The starting design is a nanobody (VHH) that sits against a mostly helical face of its target, a Group 1 truncated hemoglobin, using all three CDR loops and a little of its framework. Every structure and binding effect here is a computed prediction, and none is an experimental measurement.

Target sequence: MADSLYERLGGHSTLFEAMHRLYEKMQKHPKISHYFENMDIESLTRKQVSFMTRAFGGSPPKEARSLKEIHDNLGISNHDFNVLISLMQETLIEMGIEIATQHEVLAIIENARDDIVKN

Starting nanobody: EVQLVESGGGLVQPGGSLRLSCTTSTSLSRFKVVGWYRQAPGKQRELVASIVLEGLKIYADSMKGRFTISRDNARNTVFLEMNNLTTEDTAVYYCNALEVTASYTEYNYWGQGTQVTVSS

Numbering runs sequentially along each chain, without an antibody scheme. The nanobody's K32 and V33 (CDR1), S50, V52 and L53 (CDR2), and L98 and V100 (CDR3) lie along the target's helical stretch from H103 to N111. To one side, binder residues L47 and I58 meet target I99. To the other, binder Y104 rests on target A55, I108 and N111. This design is the current lead until a variant beats it, and each variant is made from the current lead.

Is predicted binding better after L98G, or not?

Result: Not. It's far worse. In CDR3, L98 lies against target E104 and A107, and with glycine there the nanobody has no reliable bound position. Glycine removes the side chain and loosens the backbone, and either could be responsible. L98 stays.

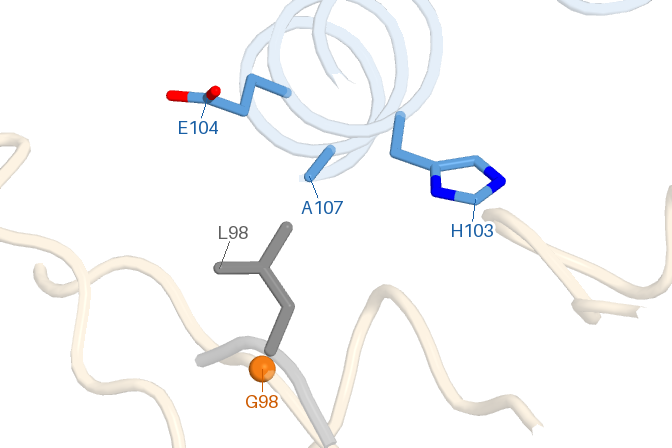
L98G laid onto the earlier design's pose, with the old side chain gray, the new residue orange, and target H103, E104 and A107 blue. The close-ups each come from a single predicted structure, whose polar contacts are dashed; some don't hold up in repeat predictions, and the text doesn't count them.

Would ordering V100F give me a better binder than I have now?

Result: No, a far worse one is predicted. V100 in CDR3 sits on target A107 and N111, whereas the phenylalanine variant cannot be placed with confidence. A compact valine can lie close to a helix, and a ring probably needs more room than this spot offers.

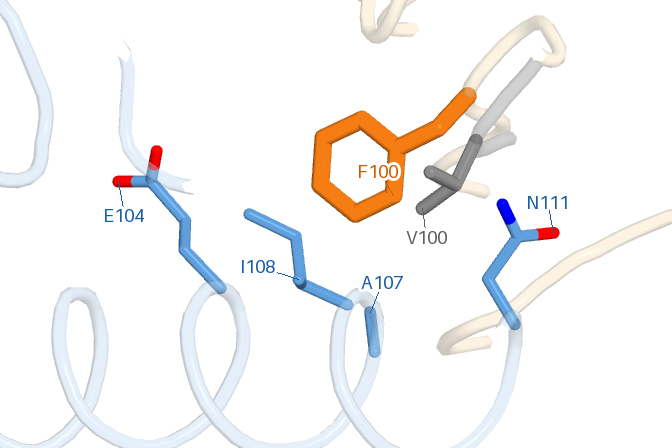
V100F laid onto the earlier design's pose, near target E104, A107, I108 and N111.

I'm deciding whether to order N108H. Does it bind better or worse than the current lead?

Result: Better; predicted binding improves. Binder N108 in CDR3 has no steady contact with the target. Histidine just reaches target E104, while framework L47 loses its contact with target H103. Histidine can donate a hydrogen bond to a carboxylate, which may help, though so light a contact is thin evidence. N108H is carried forward.

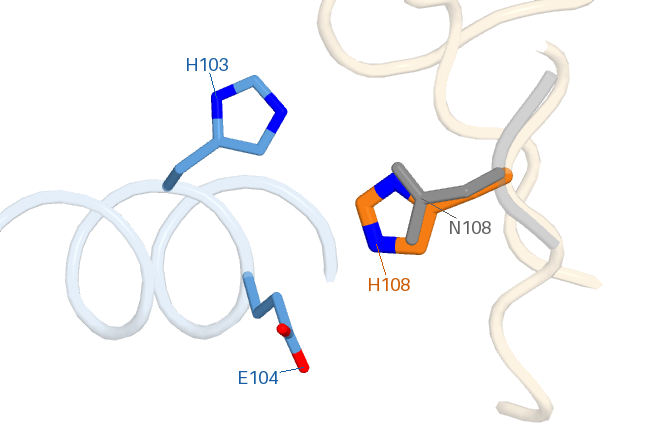
N108H with target H103 and E104.

Is binding better after N96T+L98M+T105N, or not?

Result: Not. It's predicted to be much worse. In the current lead's CDR3, N96 grazes target H103, L98 rests on target E104 and A107, and T105 brushes target G58. The variant has no dependable pose. Replacing the well-seated leucine is a plausible cause, but the substitutions come together and none can be singled out. All are dropped.

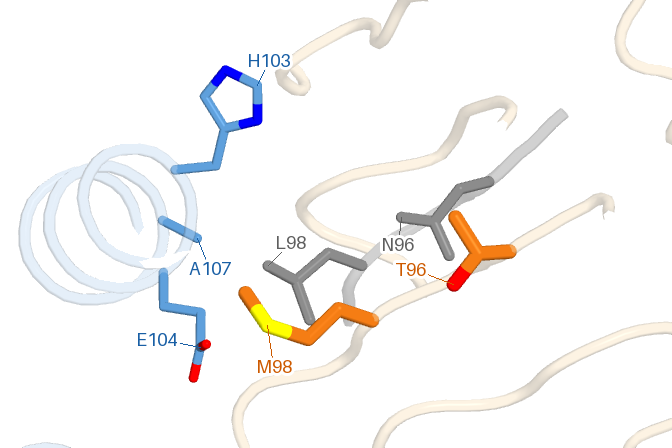
L98M and N96T with target H103, E104 and A107.

Would V33I+Y104W give me a better binder than the current lead?

Result: Yes, a better binder, as modelled. In CDR1, I33 keeps valine's contacts with target H103 and A107 and adds L106. In CDR3, W104 keeps tyrosine's contacts with target A55, I108 and N111 and extends to F51, P61 and A112. Binder V100 also gains target I108, although V52 leaves target L106 and T101 loses its backbone hydrogen bond to target N111. The larger side chains seem to cover more nonpolar surface, but their shares of the gain cannot be separated. Both are kept.

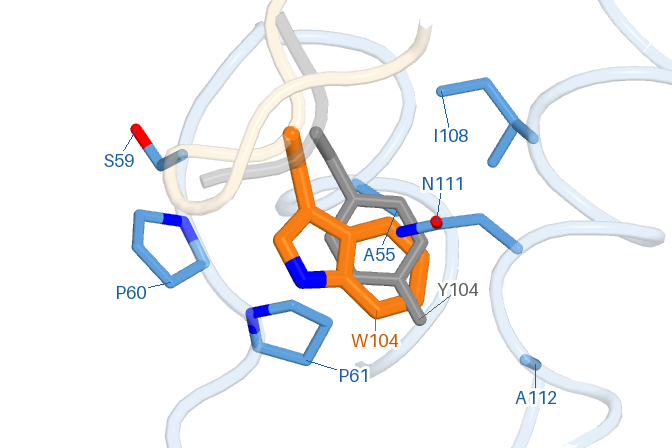
Y104W among target A55, S59, P60, P61, I108, N111 and A112.

I'm considering V100Y. Does it bind better or worse than the current lead?

Result: Worse; predicted binding drops sharply. Binder V100 now nestles against target A107, I108 and N111, and tyrosine leaves no convincing bound arrangement. With phenylalanine failing too, the likely problem is aromatic bulk, which a hydroxyl does nothing to relieve. Valine stays.

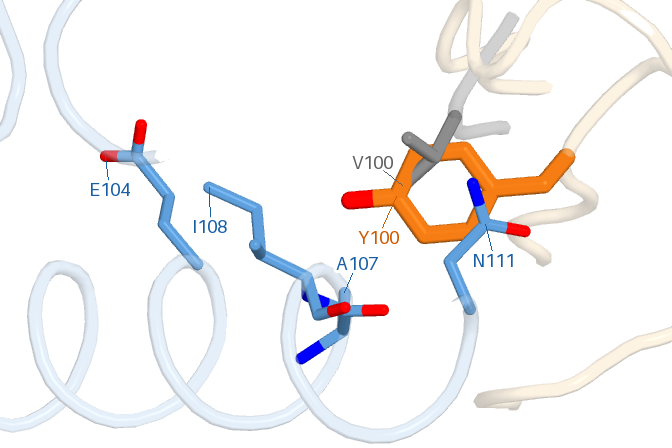
V100Y with target E104, A107, I108 and N111.

Is predicted binding better after L56Y+N96G+E106Y, or not?

Result: Not. It's far worse. Beforehand, L56 in CDR2 lies on target I85 and Q89, N96 skims target H103, and E106 in CDR3 touches target I108 and the like-charged E104. Removing that repulsion might be helpful in itself, yet the variant cannot be positioned reliably. The new rings may crowd the interface, or glycine may loosen the base of CDR3. The set is discarded.

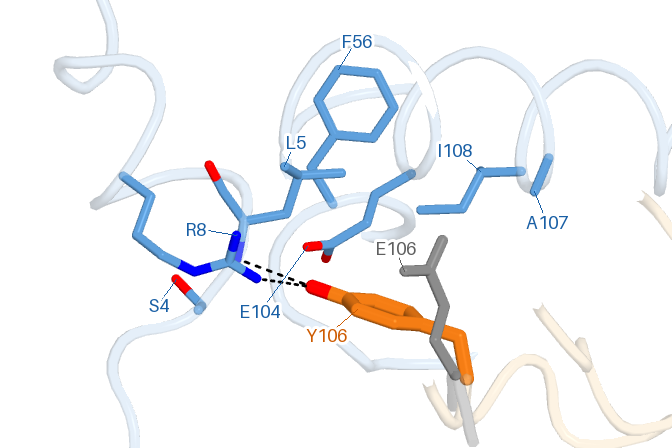
E106Y with target S4, L5, R8, F56, E104, A107 and I108.

Would ordering E54G give me a better binder than I have now?

Result: Yes, it is expected to bind better. E54 in CDR2 rests against target R113. Glycine gives that up, and its backbone hydrogen bonds to target N82 and E110. Elsewhere, binder L98 slips off target E104, and V100 off target I108. Removing a negative charge near E110 may let the loop settle closer. E54G joins the current lead.

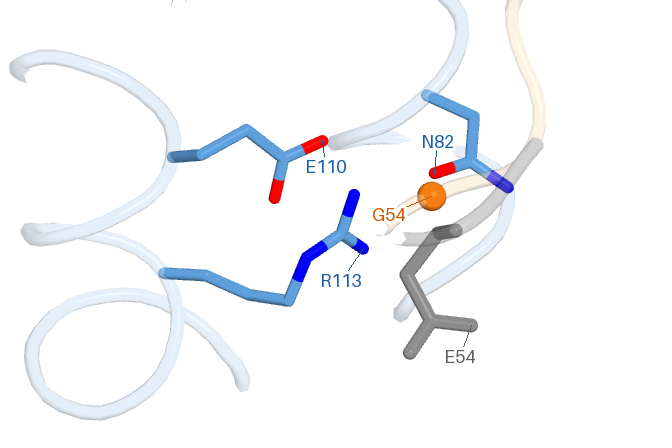
E54G with target N82, E110 and R113.

I'm weighing K32L+S50T+G54N. Does it bind better or worse than the current lead?

Result: Worse; computed binding falls a long way. The current lead has K32 along target A107, E110 and N111, S50 hydrogen bonded to target H103, and the G54 backbone bonded to target N82 and E110. No trustworthy pose emerges for the variant. It removes a positive charge beside E110 and adds bulk at the hydrogen bonding positions, and any of these changes could hurt. None is kept.

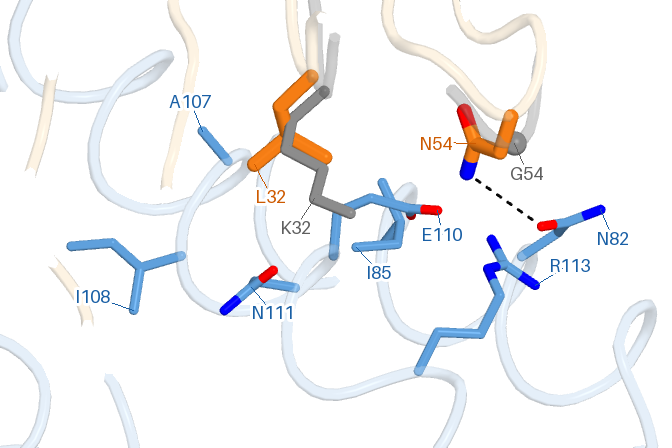
K32L and G54N with target N82, I85, A107, I108, E110, N111 and R113.

Is binding better after L56M, or not?

Result: Not better; the prediction is essentially unchanged. Methionine keeps leucine's contacts with target I85 and Q89 and adds S86. Binder I58 also picks up target H103, and W104 target P60. One flexible nonpolar side chain apparently serves about as well as another here, so extra contacts need not mean a gain. L56 is retained.

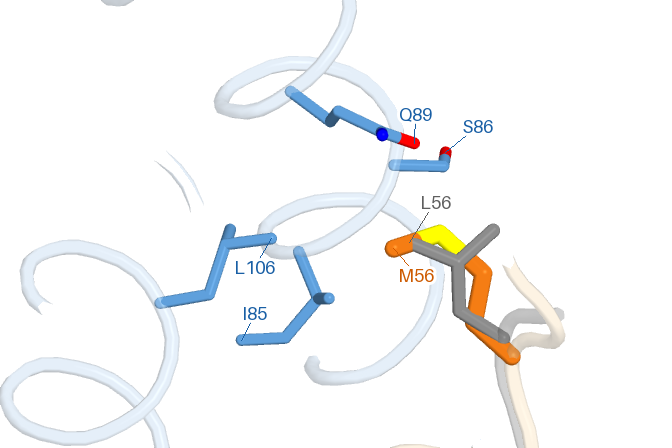
L56M with target I85, S86, Q89 and L106.

Would G54Y give me a better binder than I have now?

Result: No, a roughly equivalent one is predicted. Tyrosine trades glycine's backbone bonds to target N82 and E110 for contact with R113. Binder L47 gains target A100, V52 regains target L106, and the K57 backbone bonds to target Q89 as I58 leaves it. These shifts may cancel out. Since a large neutral residue is tolerated, the original glutamate's drawback was more likely charge than size. G54 stays.

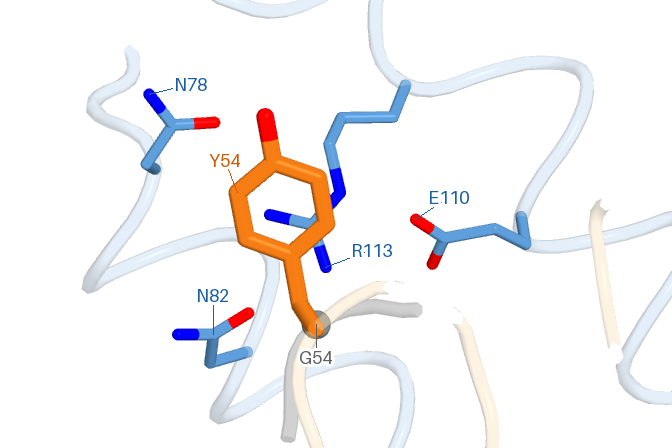
G54Y with target N78, N82, E110 and R113.

I'm deciding whether to order L56H+K57T+T105R. Does it bind better or worse than the current lead?

Result: Better; modelled binding improves. Like leucine, H56 lies on target I85, but it also contacts S86 and hydrogen bonds to S86 and Q89. A polar ring seems well suited to this partly polar patch. Binder positions 57 and 105 had no steady contacts, and now T57 brushes target Q89 while R105 rests on target G58. Binder L47, V52 and I58 gain target A100, L106 and Q102 respectively, and G54 loses its bond to target N82. The histidine's bonds are an attractive explanation, but no variant isolates them. All three substitutions go forward.

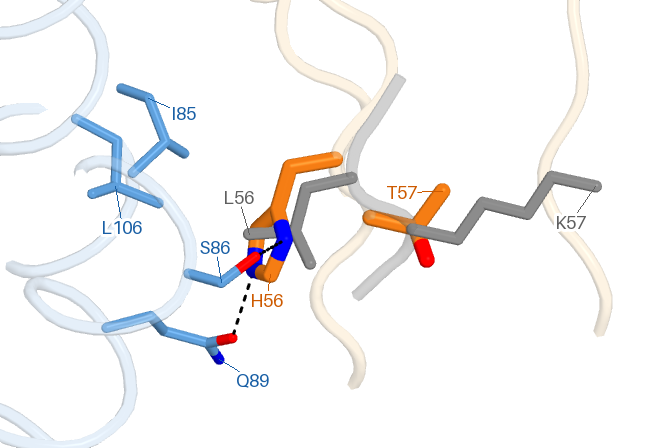
L56H and K57T with target I85, S86, Q89 and L106.

Is predicted binding better after S50K, or not?

Result: Not. It's much worse. The small hydroxyl of binder S50 hydrogen bonds to target H103, and the lysine variant finds no credible placement. A long, charged side chain probably cannot fit where the chains come this close. Serine stays.

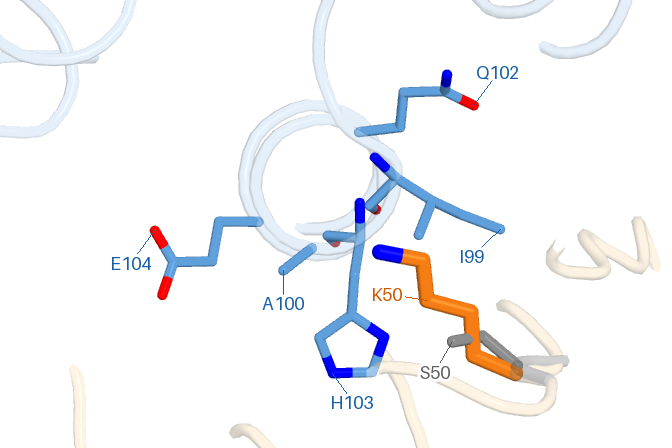
S50K laid onto the earlier design's pose, near target I99, A100, Q102, H103 and E104.

Would ordering N96T alone give me a better binder?

Result: No, an equivalent binder is expected. In the current lead N96 hydrogen bonds to target H103, which threonine only grazes. Binder T101 regains its backbone bond to target N111, while I58, R105 and E106 lose target Q102, G58 and E104 respectively. This tolerance hints that N96T was not the main problem in N96T+L98M+T105N, although the surrounding sequence has since changed. N96 is retained.

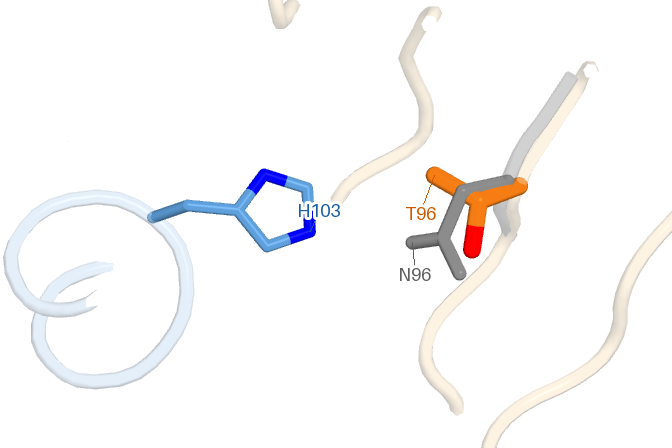
N96T beside target H103.

I'm considering V52S. Does it bind better or worse than the current lead?

Result: Neither, it's predicted to be about the same. V52 in CDR2 touches target L106 and E110. Serine gives up L106 but adds a hydrogen bond to E110. Meanwhile binder L53 loses target E110, and Y37 gains target H103. The polar contact plausibly makes up for the lost nonpolar one. V52 stays.

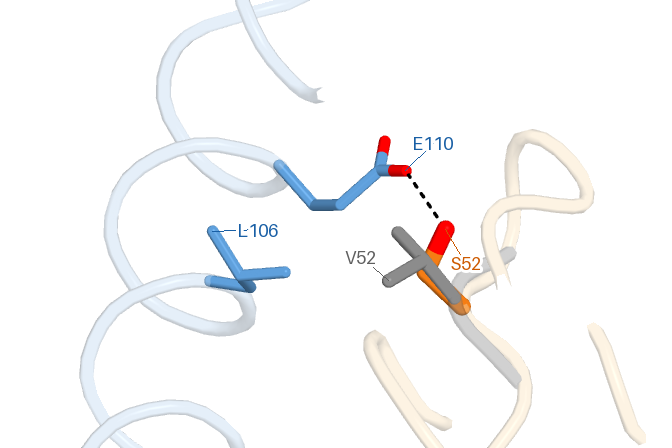
V52S with target L106 and E110.

Is binding better after S103G+E106M, or not?

Result: Not better; computed binding is much the same. S103 in CDR3 rests on target P60, whereas glycine only skims the G58 to P60 loop. Methionine ends the like-charge pairing with target E104 and still touches it, but loses target I108. Binder R105 leaves target G58, and Y37 meets target H103. Charge relief may be offset by looser packing, or neither may matter much. The pair is not adopted.

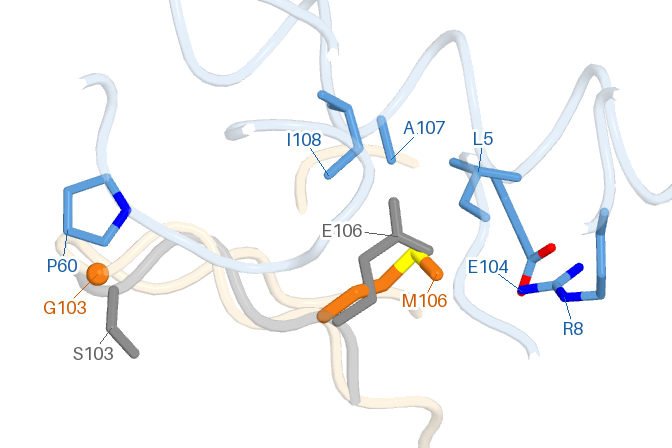
E106M and S103G with target L5, R8, P60, E104, A107 and I108.

Would N96H+T101S give me a better binder than I have now?

Result: No, an equivalent one, by prediction. H96 loses asparagine's hydrogen bond to target H103 and makes no steady contact, while S101 brushes target N111 just as threonine does. Binder G54 regains its bond to target N82 and L98 meets target H103, but L47, V52 and I58 lose target A100, L106 and I99 respectively. The bond from position 96 again looks dispensable. The current lead stands.

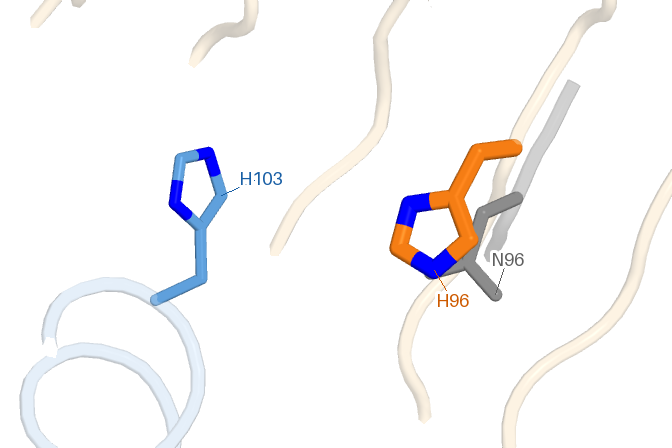
N96H beside target H103.

I'm deciding whether to order I58R. Does it bind better or worse than the current lead?

Result: Worse; predicted binding drops steeply. I58 in CDR2 tucks among target Q89, I99, Q102 and L106, and with arginine the complex has no well-defined arrangement. The likely cause is a long, charged group forced against the nonpolar I99 and L106. Isoleucine stays.

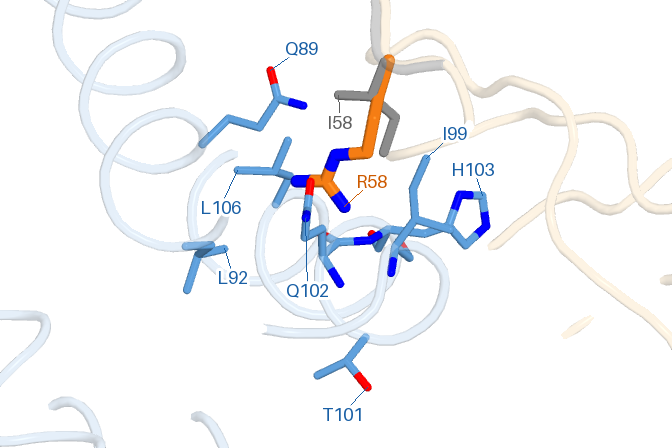
I58R laid onto the earlier design's pose, near target Q89, L92, I99, T101, Q102, H103 and L106.

The best design overall carries V33I+E54G+L56H+K57T+Y104W+T105R+N108H. It is predicted to bind far better than the starting nanobody, and its interface is modelled with confidence.

Final nanobody: EVQLVESGGGLVQPGGSLRLSCTTSTSLSRFKIVGWYRQAPGKQRELVASIVLGGHTIYADSMKGRFTISRDNARNTVFLEMNNLTTEDTAVYYCNALEVTASWREYHYWGQGTQVTVSS

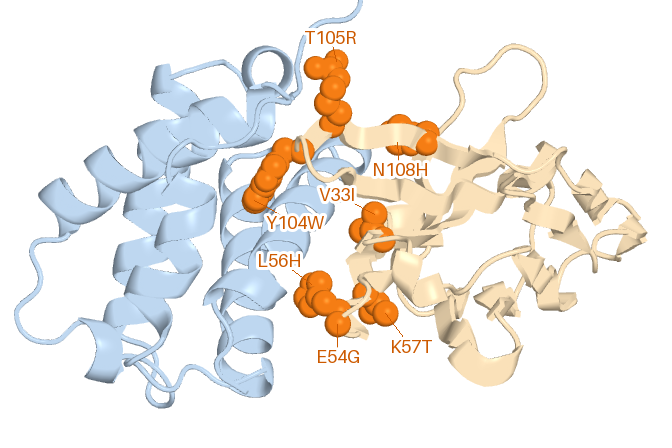
The whole final complex, with the target pale blue, the binder pale orange, and side chains that differ from the start as orange spheres.

The predictions favor a binder that fits closely along the target helix from H103 to N111. Aliphatic side chains at binder positions 33, 98 and 100 surround target A107, I58 covers target I99 and L106, and a small serine at 50 bonds to target H103. There is room for a large aromatic at binder position 104, where tryptophan reaches target F51, A55, P61 and A112.

Around that core, they favor polar partners for polar target residues: binder H56 for S86 and Q89, and binder H108, which hydrogen bonds to E104 in the final complex. An uncharged residue is preferred at binder position 54, near target E110. The support for I33, W104, H56, T57 and R105 comes only from combined substitutions. Binder positions 52, 96, 101, 103 and 106 accept some changes without a predicted gain.

The substitutions to avoid are those that appear to disturb the close fit: glycine in place of L98, an aromatic ring at 100, and a long positive side chain at 50 or 58. Each alone is enough to make predicted binding far worse.